Scientist: The target is ribosomal RNA small subunit methyltransferase G from Eggerthellaceae.

Target sequence: MQYEISSHKQACMEQYLKAVLEVNKKVNLTRIDSFKQGLLLHIEDSLGGLPEFMDALLGPALDLGSGGGFPGVPLSLAAERPIVLLDSVEKKVKAVRTILSDLNLGSSISAQVGRAEERALKSPSSFSVVVARAVSSLPSLCELASPLLHNDGQLICYKSNEYRDELEQAKAISKKVAMKFVSARELVLSDDVTERTIIVFEKSGEPTVKLPRRPGMAQKRPYKE

Starting binder: MSLASRILARRLLRYAKRLDPELAESPAPSREYIAQLPGEKILAHYRRLAGRLRRDRENGAPFSERDERKLRFYSRIVEFLERELAAER

Modelled complex:
């Protein structure tokens, strides 16, 4: 299934990318330093999960560990859906916030400083969809997303095609963190070599452990079973 | 947001709660979030949700009792929204 991206939406995404690359000269928002590579590895890559993002329940959306605003900004523009871009690095968030303001995107896309754990305590079970790219392992992401999501809300993960061991780890803790596996969809970007897997989990009731744990624990000491 | 949008959001959320209190009891989008969206966009969204579940069942994917409840729930919301939006014309 393919969603058509209007020329206006595409142009807006490209303007955002250009602004990110300009700011990147002074603030390390991304390792990508060319517009051509950014079209592939940021914009096209972000849109790879658009089908899953469109199929998520209505409600607030969050990009966890958003960095330069990918995948969150392209997804928000394509779906016409507001999103919170959450990142713990204040310098990155300030840079992204300025770009959003300059491009008149700040009414629908909000860049915020914080850790997932802190946000879950402030706004428990308040998101319908969480997206994450290149942030943590799947079991860690499931633990971090669980207290952020309401029931039937979904976590959409961008992973390489080497995801299978992490997926089995996430499945093993599914009941503990209340996040059940829904789907894994493999794709290749238009360069015919960059592989991605879009992996979806769904909040399935209440965790059997108290979540969130204190900052860092989901990554340092992931649950095993 | 308009009075009409607030009324639609209230009616939708009330109808959802009557259909399936458990599915509606999950933190749903707030009334104010729904009121900010055009009714046709809300309808299109629920059509996608129901359509995805129908395709999953048709294609032989595992289809739990909860999936059946969701499909029924979303399908009834689609019918409700179709009636509400037709009445606005």
């Amino acid at each position: 299934m393919q969603y058509e991206i209007s020329s206006h939406k595409q142009a807006c995404m490209e303007q955002y990318l250009k602004a990110v690359l300009e700011v990147n000269k002074k603030v390390n928002l991304t390792r990508i330093d060319s517009f051509k590579q950014g079209l592939l590895l940021h914009i096209e890559d972000s849109l790879g999960g658009l089908p899953e993002f469109m199929d998520a329940l209505l409600g607030p959306a969050l990009d966890l560990g958003s960095g330069g605003g990918f995948p969150g900004v392209p997804l928000s523009l394509a779906a016409e859906r507001p999103i919170v871009l959450l990142d713990s690095v204040e310098k990155k968030v300030k840079a992204v916030r300025t770009i959003l303001s300059d491009l008149n995107l700040g009414s629908s896309i909000s860049a915020q400083v914080g850790r997932a754990e802190e946000r879950a305590l402030k706004s428990p079970s308040s998101f319908s969809v969480v997206v994450a790219r290149a942030v943590s392992s799947l079991p860690s992401l499931c633990e971090l997303a669980s207290p952020l999501l309401h029931n039937d809300g979904q976590l959409i993960c961008y992973k390489s095609n080497e995801y299978r061991d992490e997926l089995e780890q996430a499945k093993a803790i599914s009941k503990k963190v209340a996040m059940k596996f829904v789907s894994a969809r493999e794709l290749v970007l238009s360069d015919d070599v960059t592989e991605r897997t879009i992996i979806v989990f769904e909040k399935s009731g209440e965790p059997t452990v108290k979540l969130p744990r204190r900052p860092g624990m989901a990554q340092k000491r992931p649950y095993k079973e | 947001m308009s009075l009409a949008s607030r009324i639609l959001a209230r009616r939708l959320l009330r109808y959802a709660k009557r259909l399936d209190p458990e599915l509606a009891e999950s933190p749903a989008p707030s009334r104010e979030y729904i009121a900010q969206l055009p009714g046709e966009k809300i309808l299109a969204h629920y059509r996608r949700l129901a359509g995805r579940l129908r395709r999953d069942r048709e294609n032989g994917a595992p289809f739990s009792e909860r999936d059946e409840r969701k499909l029924r729930f979303y399908s009834r919301i689609v019918e409700f929204l179709e009636r509400e939006l037709a009445a606005e014309r």

Colleague: Everything said here about structures and binding is computed, not measured.

Scientist: The first step is S26→G in binder helix 2, where serine rests against target N151. What happens?

Colleague: Predicted binding is about the same, so the starting design remains the current lead. Glycine makes no lasting contact, suggesting that the serine contributes little.

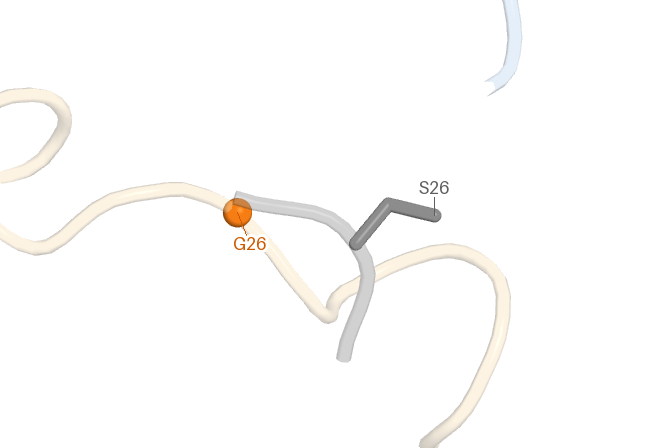
S26→G, with no target residue near enough to draw; close-ups show old side chains in gray, new ones in orange and target residues in blue. In every panel, a dashed line is a polar contact in that particular model; the text goes by what most predictions agree on, which may be fewer bonds.

Scientist: What about L23→R in the same helix? The leucine only grazes target D152.

Colleague: This design is predicted to bind more tightly and becomes the current lead. Arginine forms a salt bridge with D152, while binder K70 loses its own. A positive charge probably suits this acidic spot better than leucine.

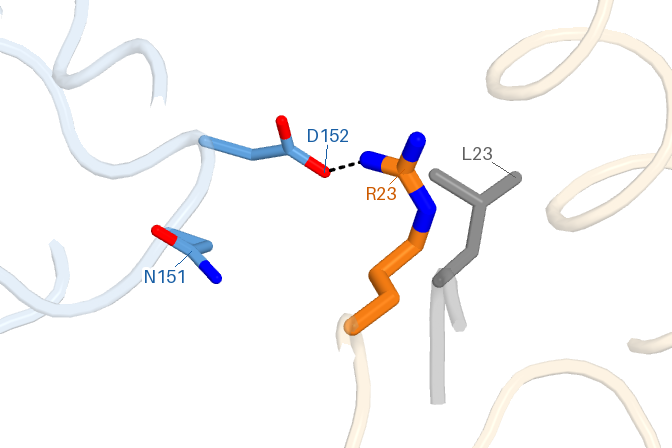
L23→R beside target N151 and D152.

Scientist: Next is L19→V/L37→M. L19, in helix 1, has no stable target contact, and loop residue L37 leans on target L58.

Colleague: Tighter binding is predicted, and both mutations are kept. V19 stays off the target and M37 still meets L58, as binder P29 now does too. Subtle repacking may help, but the contacts offer no clear explanation.

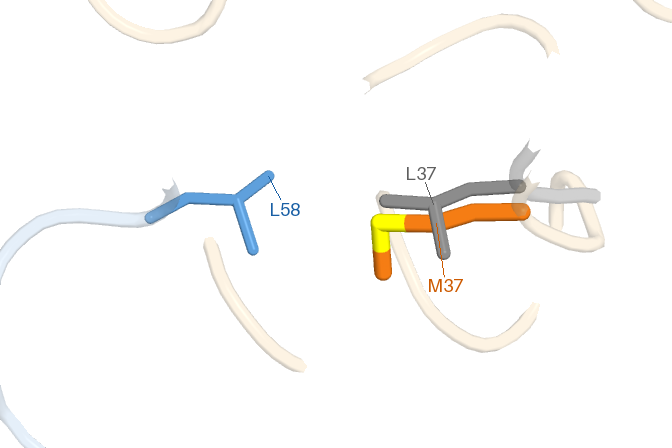
L37→M beside target L58.

Scientist: And V19→L/P29→A/H45→S? V19 is off the interface. P29 and helix 3's H45 contact target L58, and H45 hydrogen-bonds to the target's A56 backbone.

Colleague: The trio is predicted to bind more weakly and is dropped. A29 just brushes target P60, while S45 keeps L58 but loses the hydrogen bond. Serine may be too short, though the mutations cannot be separated.

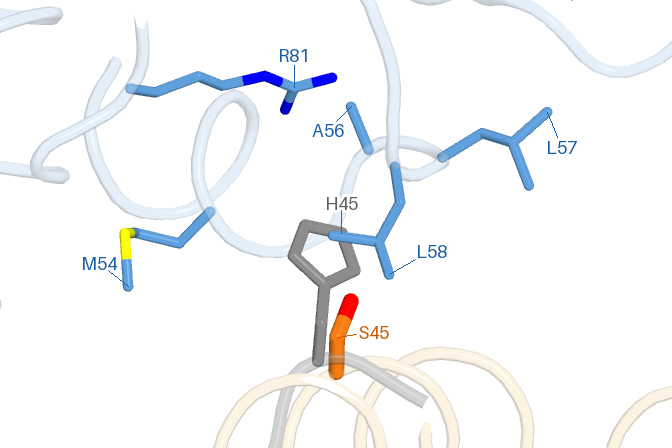
H45→S near target A56, L57 and L58.

Scientist: How does R23→Y/Y74→H fare? R23 pairs with target D152, and Y74 in helix 4 lightly touches target L57 and D152.

Colleague: Predicted binding is weaker, so the current lead stands. Y23 only skims those two target residues, and H74 only L57. The lost salt bridge or the smaller ring at 74 could contribute.

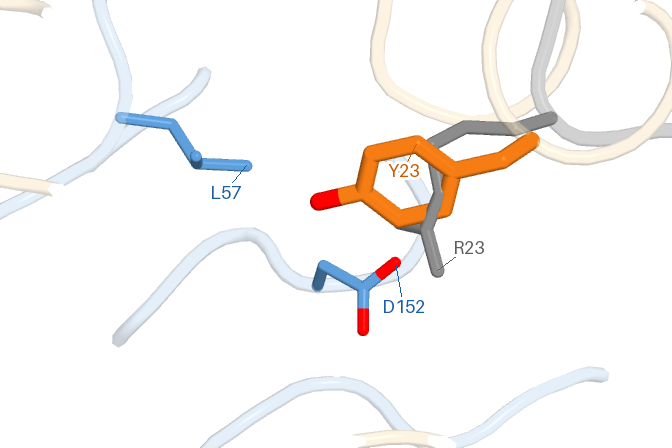
R23→Y with target L57 and D152.

Scientist: Consider S26→I/H45→I/R66→T. On the target, S26's backbone bonds to H150, and H45 holds A56 and L58. R66, in helix 4, engages D152, K203 and S204.

Colleague: That design is predicted to bind much more weakly and is discarded. I26 and T66 make no persistent contacts. I45 still meets L58, but its side chain cannot hydrogen-bond. Shedding several polar contacts together may be the cost.

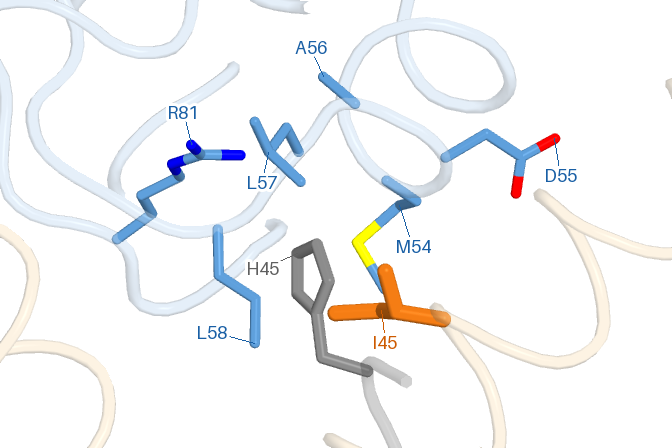
H45→I near target A56, L57 and L58.

Scientist: What does Y33→Q do alone? This helix 2 tyrosine lies against target L58, G59 and P60, and hydrogen-bonds to the G59 backbone.

Colleague: The prediction is far weaker binding, so tyrosine stays. Glutamine still reaches G59 and P60 but loses L58 and the hydrogen bond. This largely nonpolar loop seems to favor a broad aromatic ring.

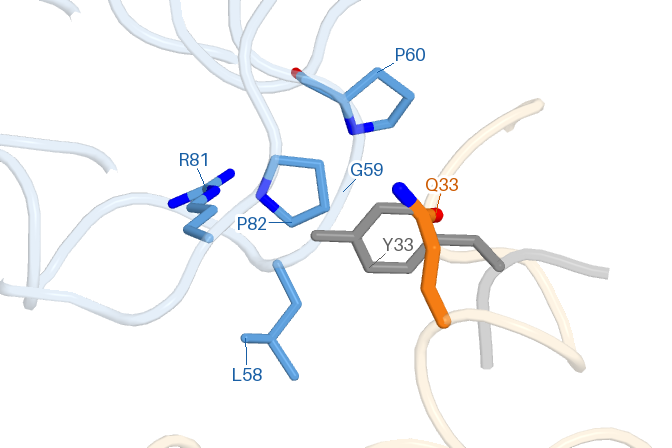
Y33→Q against target L58, G59 and P60.

Scientist: Then R48→K/R66→T? R48, in helix 3, bonds to the target's M54 backbone, and R66 still holds target D152, K203 and S204.

Colleague: It is expected to bind much more weakly and is set aside. The binder shifts, K48 turns to target Y3 and D55, and T66 has no lasting partner. Threonine features in both large losses involving position 66, but is never tested alone.

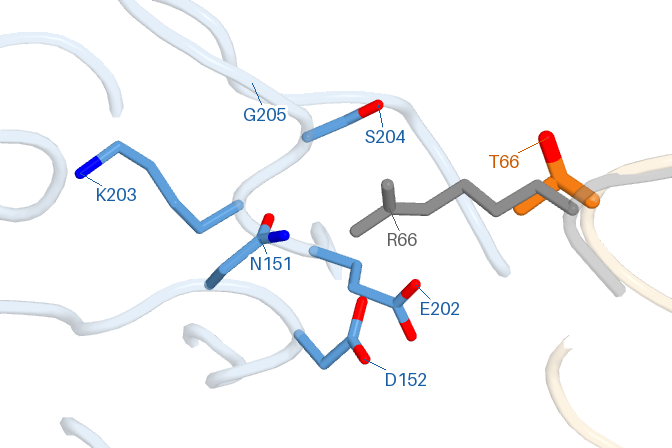
R66→T near target D152, K203 and S204.

Scientist: What about R11→I/P29→A/Y33→H? R11 in helix 1 has no stable target contact, P29 meets target L58, and Y33 covers target L58 through P60.

Colleague: Again, far weaker binding is predicted, and the current lead holds. The binder moves, I11 stays off the target, and A29 grazes target P60 and S126. H33 keeps L58 and the G59 hydrogen bond but loses P60, so a smaller ring may be insufficient.

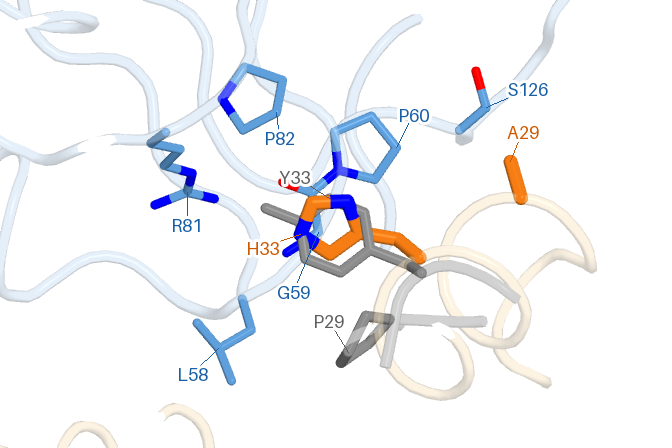
Y33→H and P29→A near target L58, G59, P60 and S126.

Scientist: Now S26→G/P27→I/P29→A/M37→L. S26's backbone bonds to target H150, which P27 brushes, while P29 and M37 contact target L58.

Colleague: This combination is predicted to bind more tightly and becomes the current lead. G26 grazes H150, I27 makes no firm contact, A29 settles against H150, and L37 keeps L58. Binder S30 gains hydrogen bonds to target S128 and the L58 backbone. Removing two rigid prolines may let helix 2 seat better.

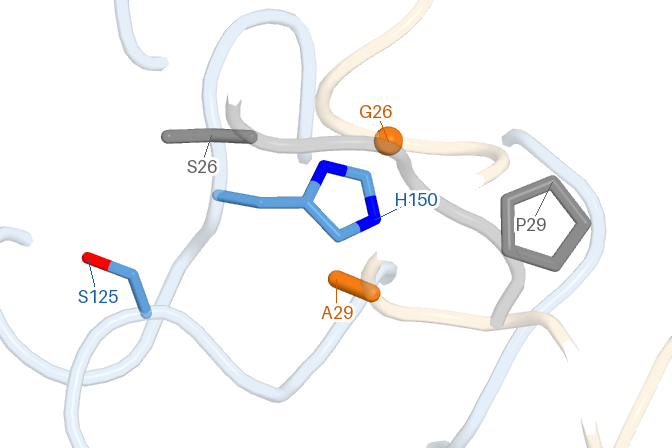
P29→A and S26→G near target S125 and H150.

Scientist: And S30→K/H45→Q/R52→K/K70→E? S30 has those new bonds, and H45 holds target A56 and L58. R52 in helix 3 and K70 in helix 4 form salt bridges with target D55 and E202, respectively.

Colleague: Much weaker binding is predicted, so none is kept. No reliable arrangement of the complex emerges, leaving new contacts unknown. Glutamate might repel E202, and lysine might crowd the serine's site.

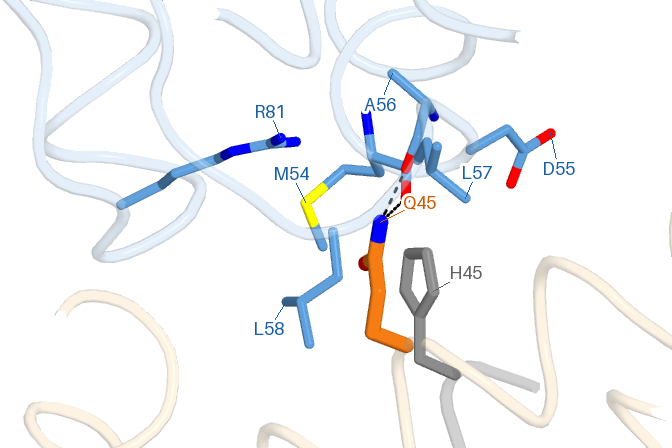
H45→Q near target A56, L57 and L58.

Scientist: How about E25→K/I42→Y/H45→Y/R48→K? E25 in helix 2 skims target N151, and I42 in helix 3 contacts target L58. H45 holds target A56 and L58, and R48 target M54 and D55.

Colleague: These are predicted to bind far more weakly together and are dropped. K25 has no steady partner, Y42 hardly reaches L58, and K48 keeps only D55. Y45 hydrogen-bonds along the target backbone from D55 to L57, yet that does not rescue the design. Poorer packing at 42 may matter.

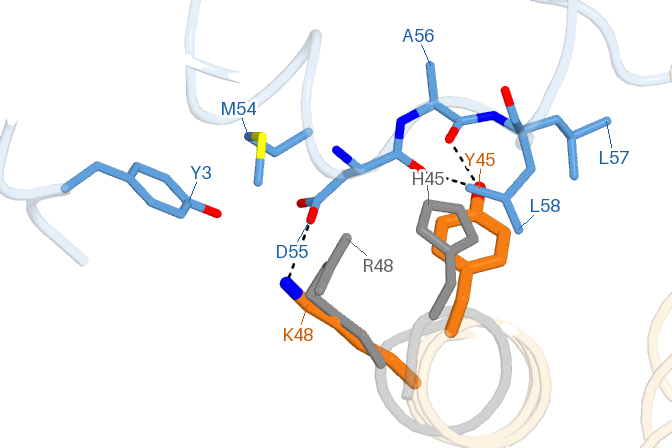
H45→Y and R48→K beside target M54 through L58.

Scientist: What of E22→Y/R48→K/R66→N? E22 in helix 2 brushes target N151, R48 holds target M54 and D55, and R66 reaches target D152, E202, K203 and S204.

Colleague: The result is predicted to bind more tightly and takes over as the current lead. Y22 packs against and hydrogen-bonds with target N151 and G205. K48 preserves both contacts, while N66 merely grazes the target. The tyrosine plausibly compensates, and R66's salt bridges appear dispensable here.

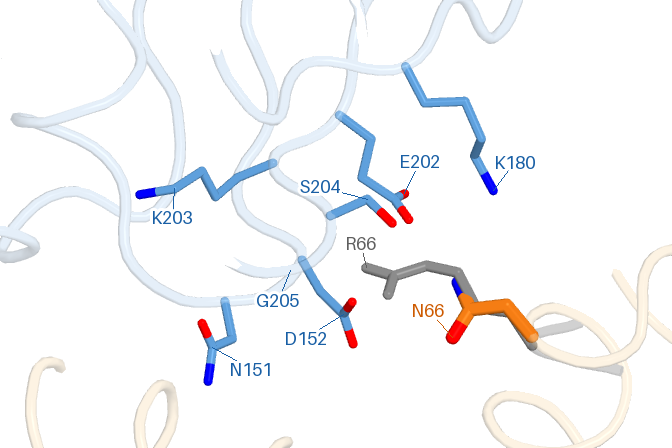
R66→N near target D152, K180, E202 and S204.

Scientist: Take E25→N/Y33→A/I42→T. E25 skims target N151, Y33 lies against target L58, G59 and R81, and I42 meets L58.

Colleague: Predicted binding is far weaker, leaving the current lead unchanged. N25 and T42 have no steady contacts, and A33 barely reaches G59. Stripping two large side chains from around L58 is the likely cause.

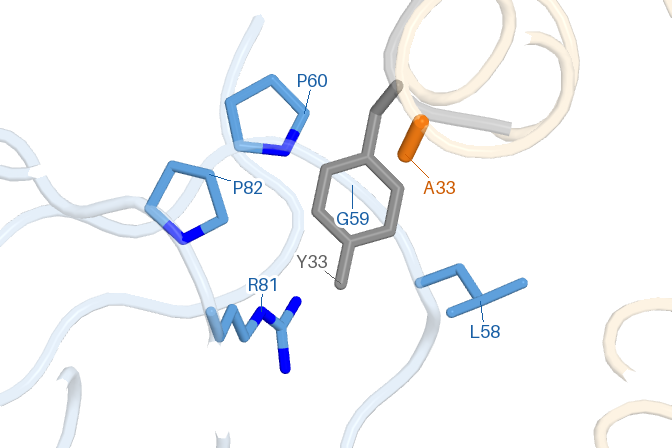
Y33→A near target L58, G59 and R81.

Scientist: And R23→Q/K48→R/D67→E? R23 pairs with target D152, K48 holds target M54 and D55, and D67 in helix 4 grazes target K180.

Colleague: Binding is predicted to be essentially unchanged, so the current lead stays. Q23 only brushes D152, R48 keeps both partners, and E67 has none. Binder R69 picks up a salt bridge with D152, perhaps standing in for R23.

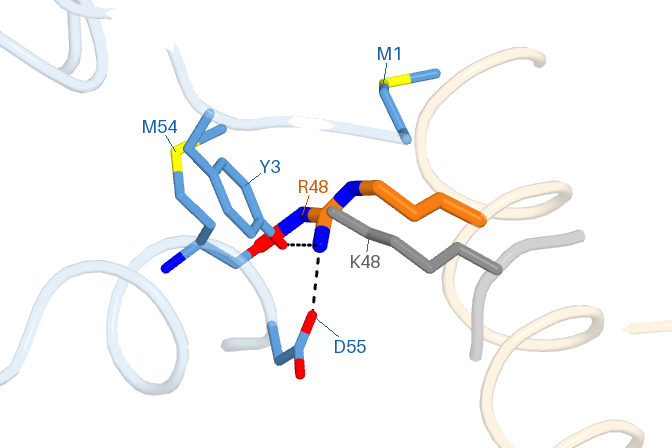
K48→R near target M54 and D55.

Scientist: Which design is best overall?

Colleague: The one from the E22→Y/R48→K/R66→N step. It has a confidently modelled interface and is predicted to bind much more tightly than the start.

Its sequence: MSLASRILARRLLRYAKRVDPYRAEGIAASREYIAQLPGEKILAHYRKLAGRLRRDRENGAPFSENDERKLRFYSRIVEFLERELAAER

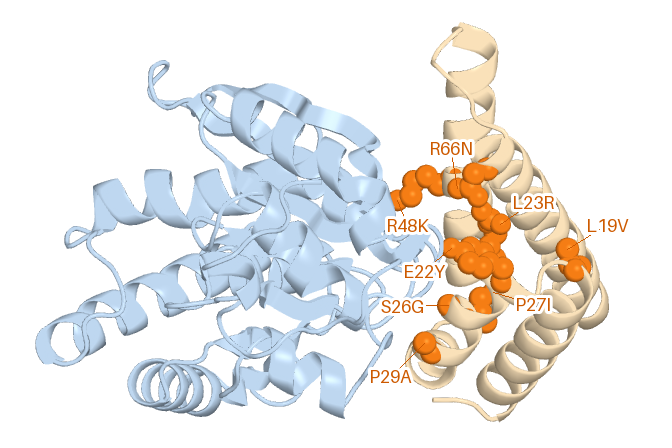
The final complex, with the target pale blue, the binder pale orange and side chains that differ from the start as orange spheres.

Scientist: So what does this target want from a binder?

Colleague: The predictions favor surrounding target L58 with binder Y33, I42, H45 and leucine or methionine at 37, with Y74 on target L57. Binder Y22, A29 and S30 bring a ring, a small side chain and a hydroxyl to the target surface around S128, H150, N151 and G205.

They also favor positive charges facing the target's acids: lysine or arginine at 48 and R52 for D55, K70 for E202, and an arginine such as R23 for D152.

Above all, they argue against replacing Y33, the only position where a lone mutation causes a large predicted loss. Replacing I42 or H45, or putting threonine at 66, also looks unfavorable, though those mutations only appear alongside others.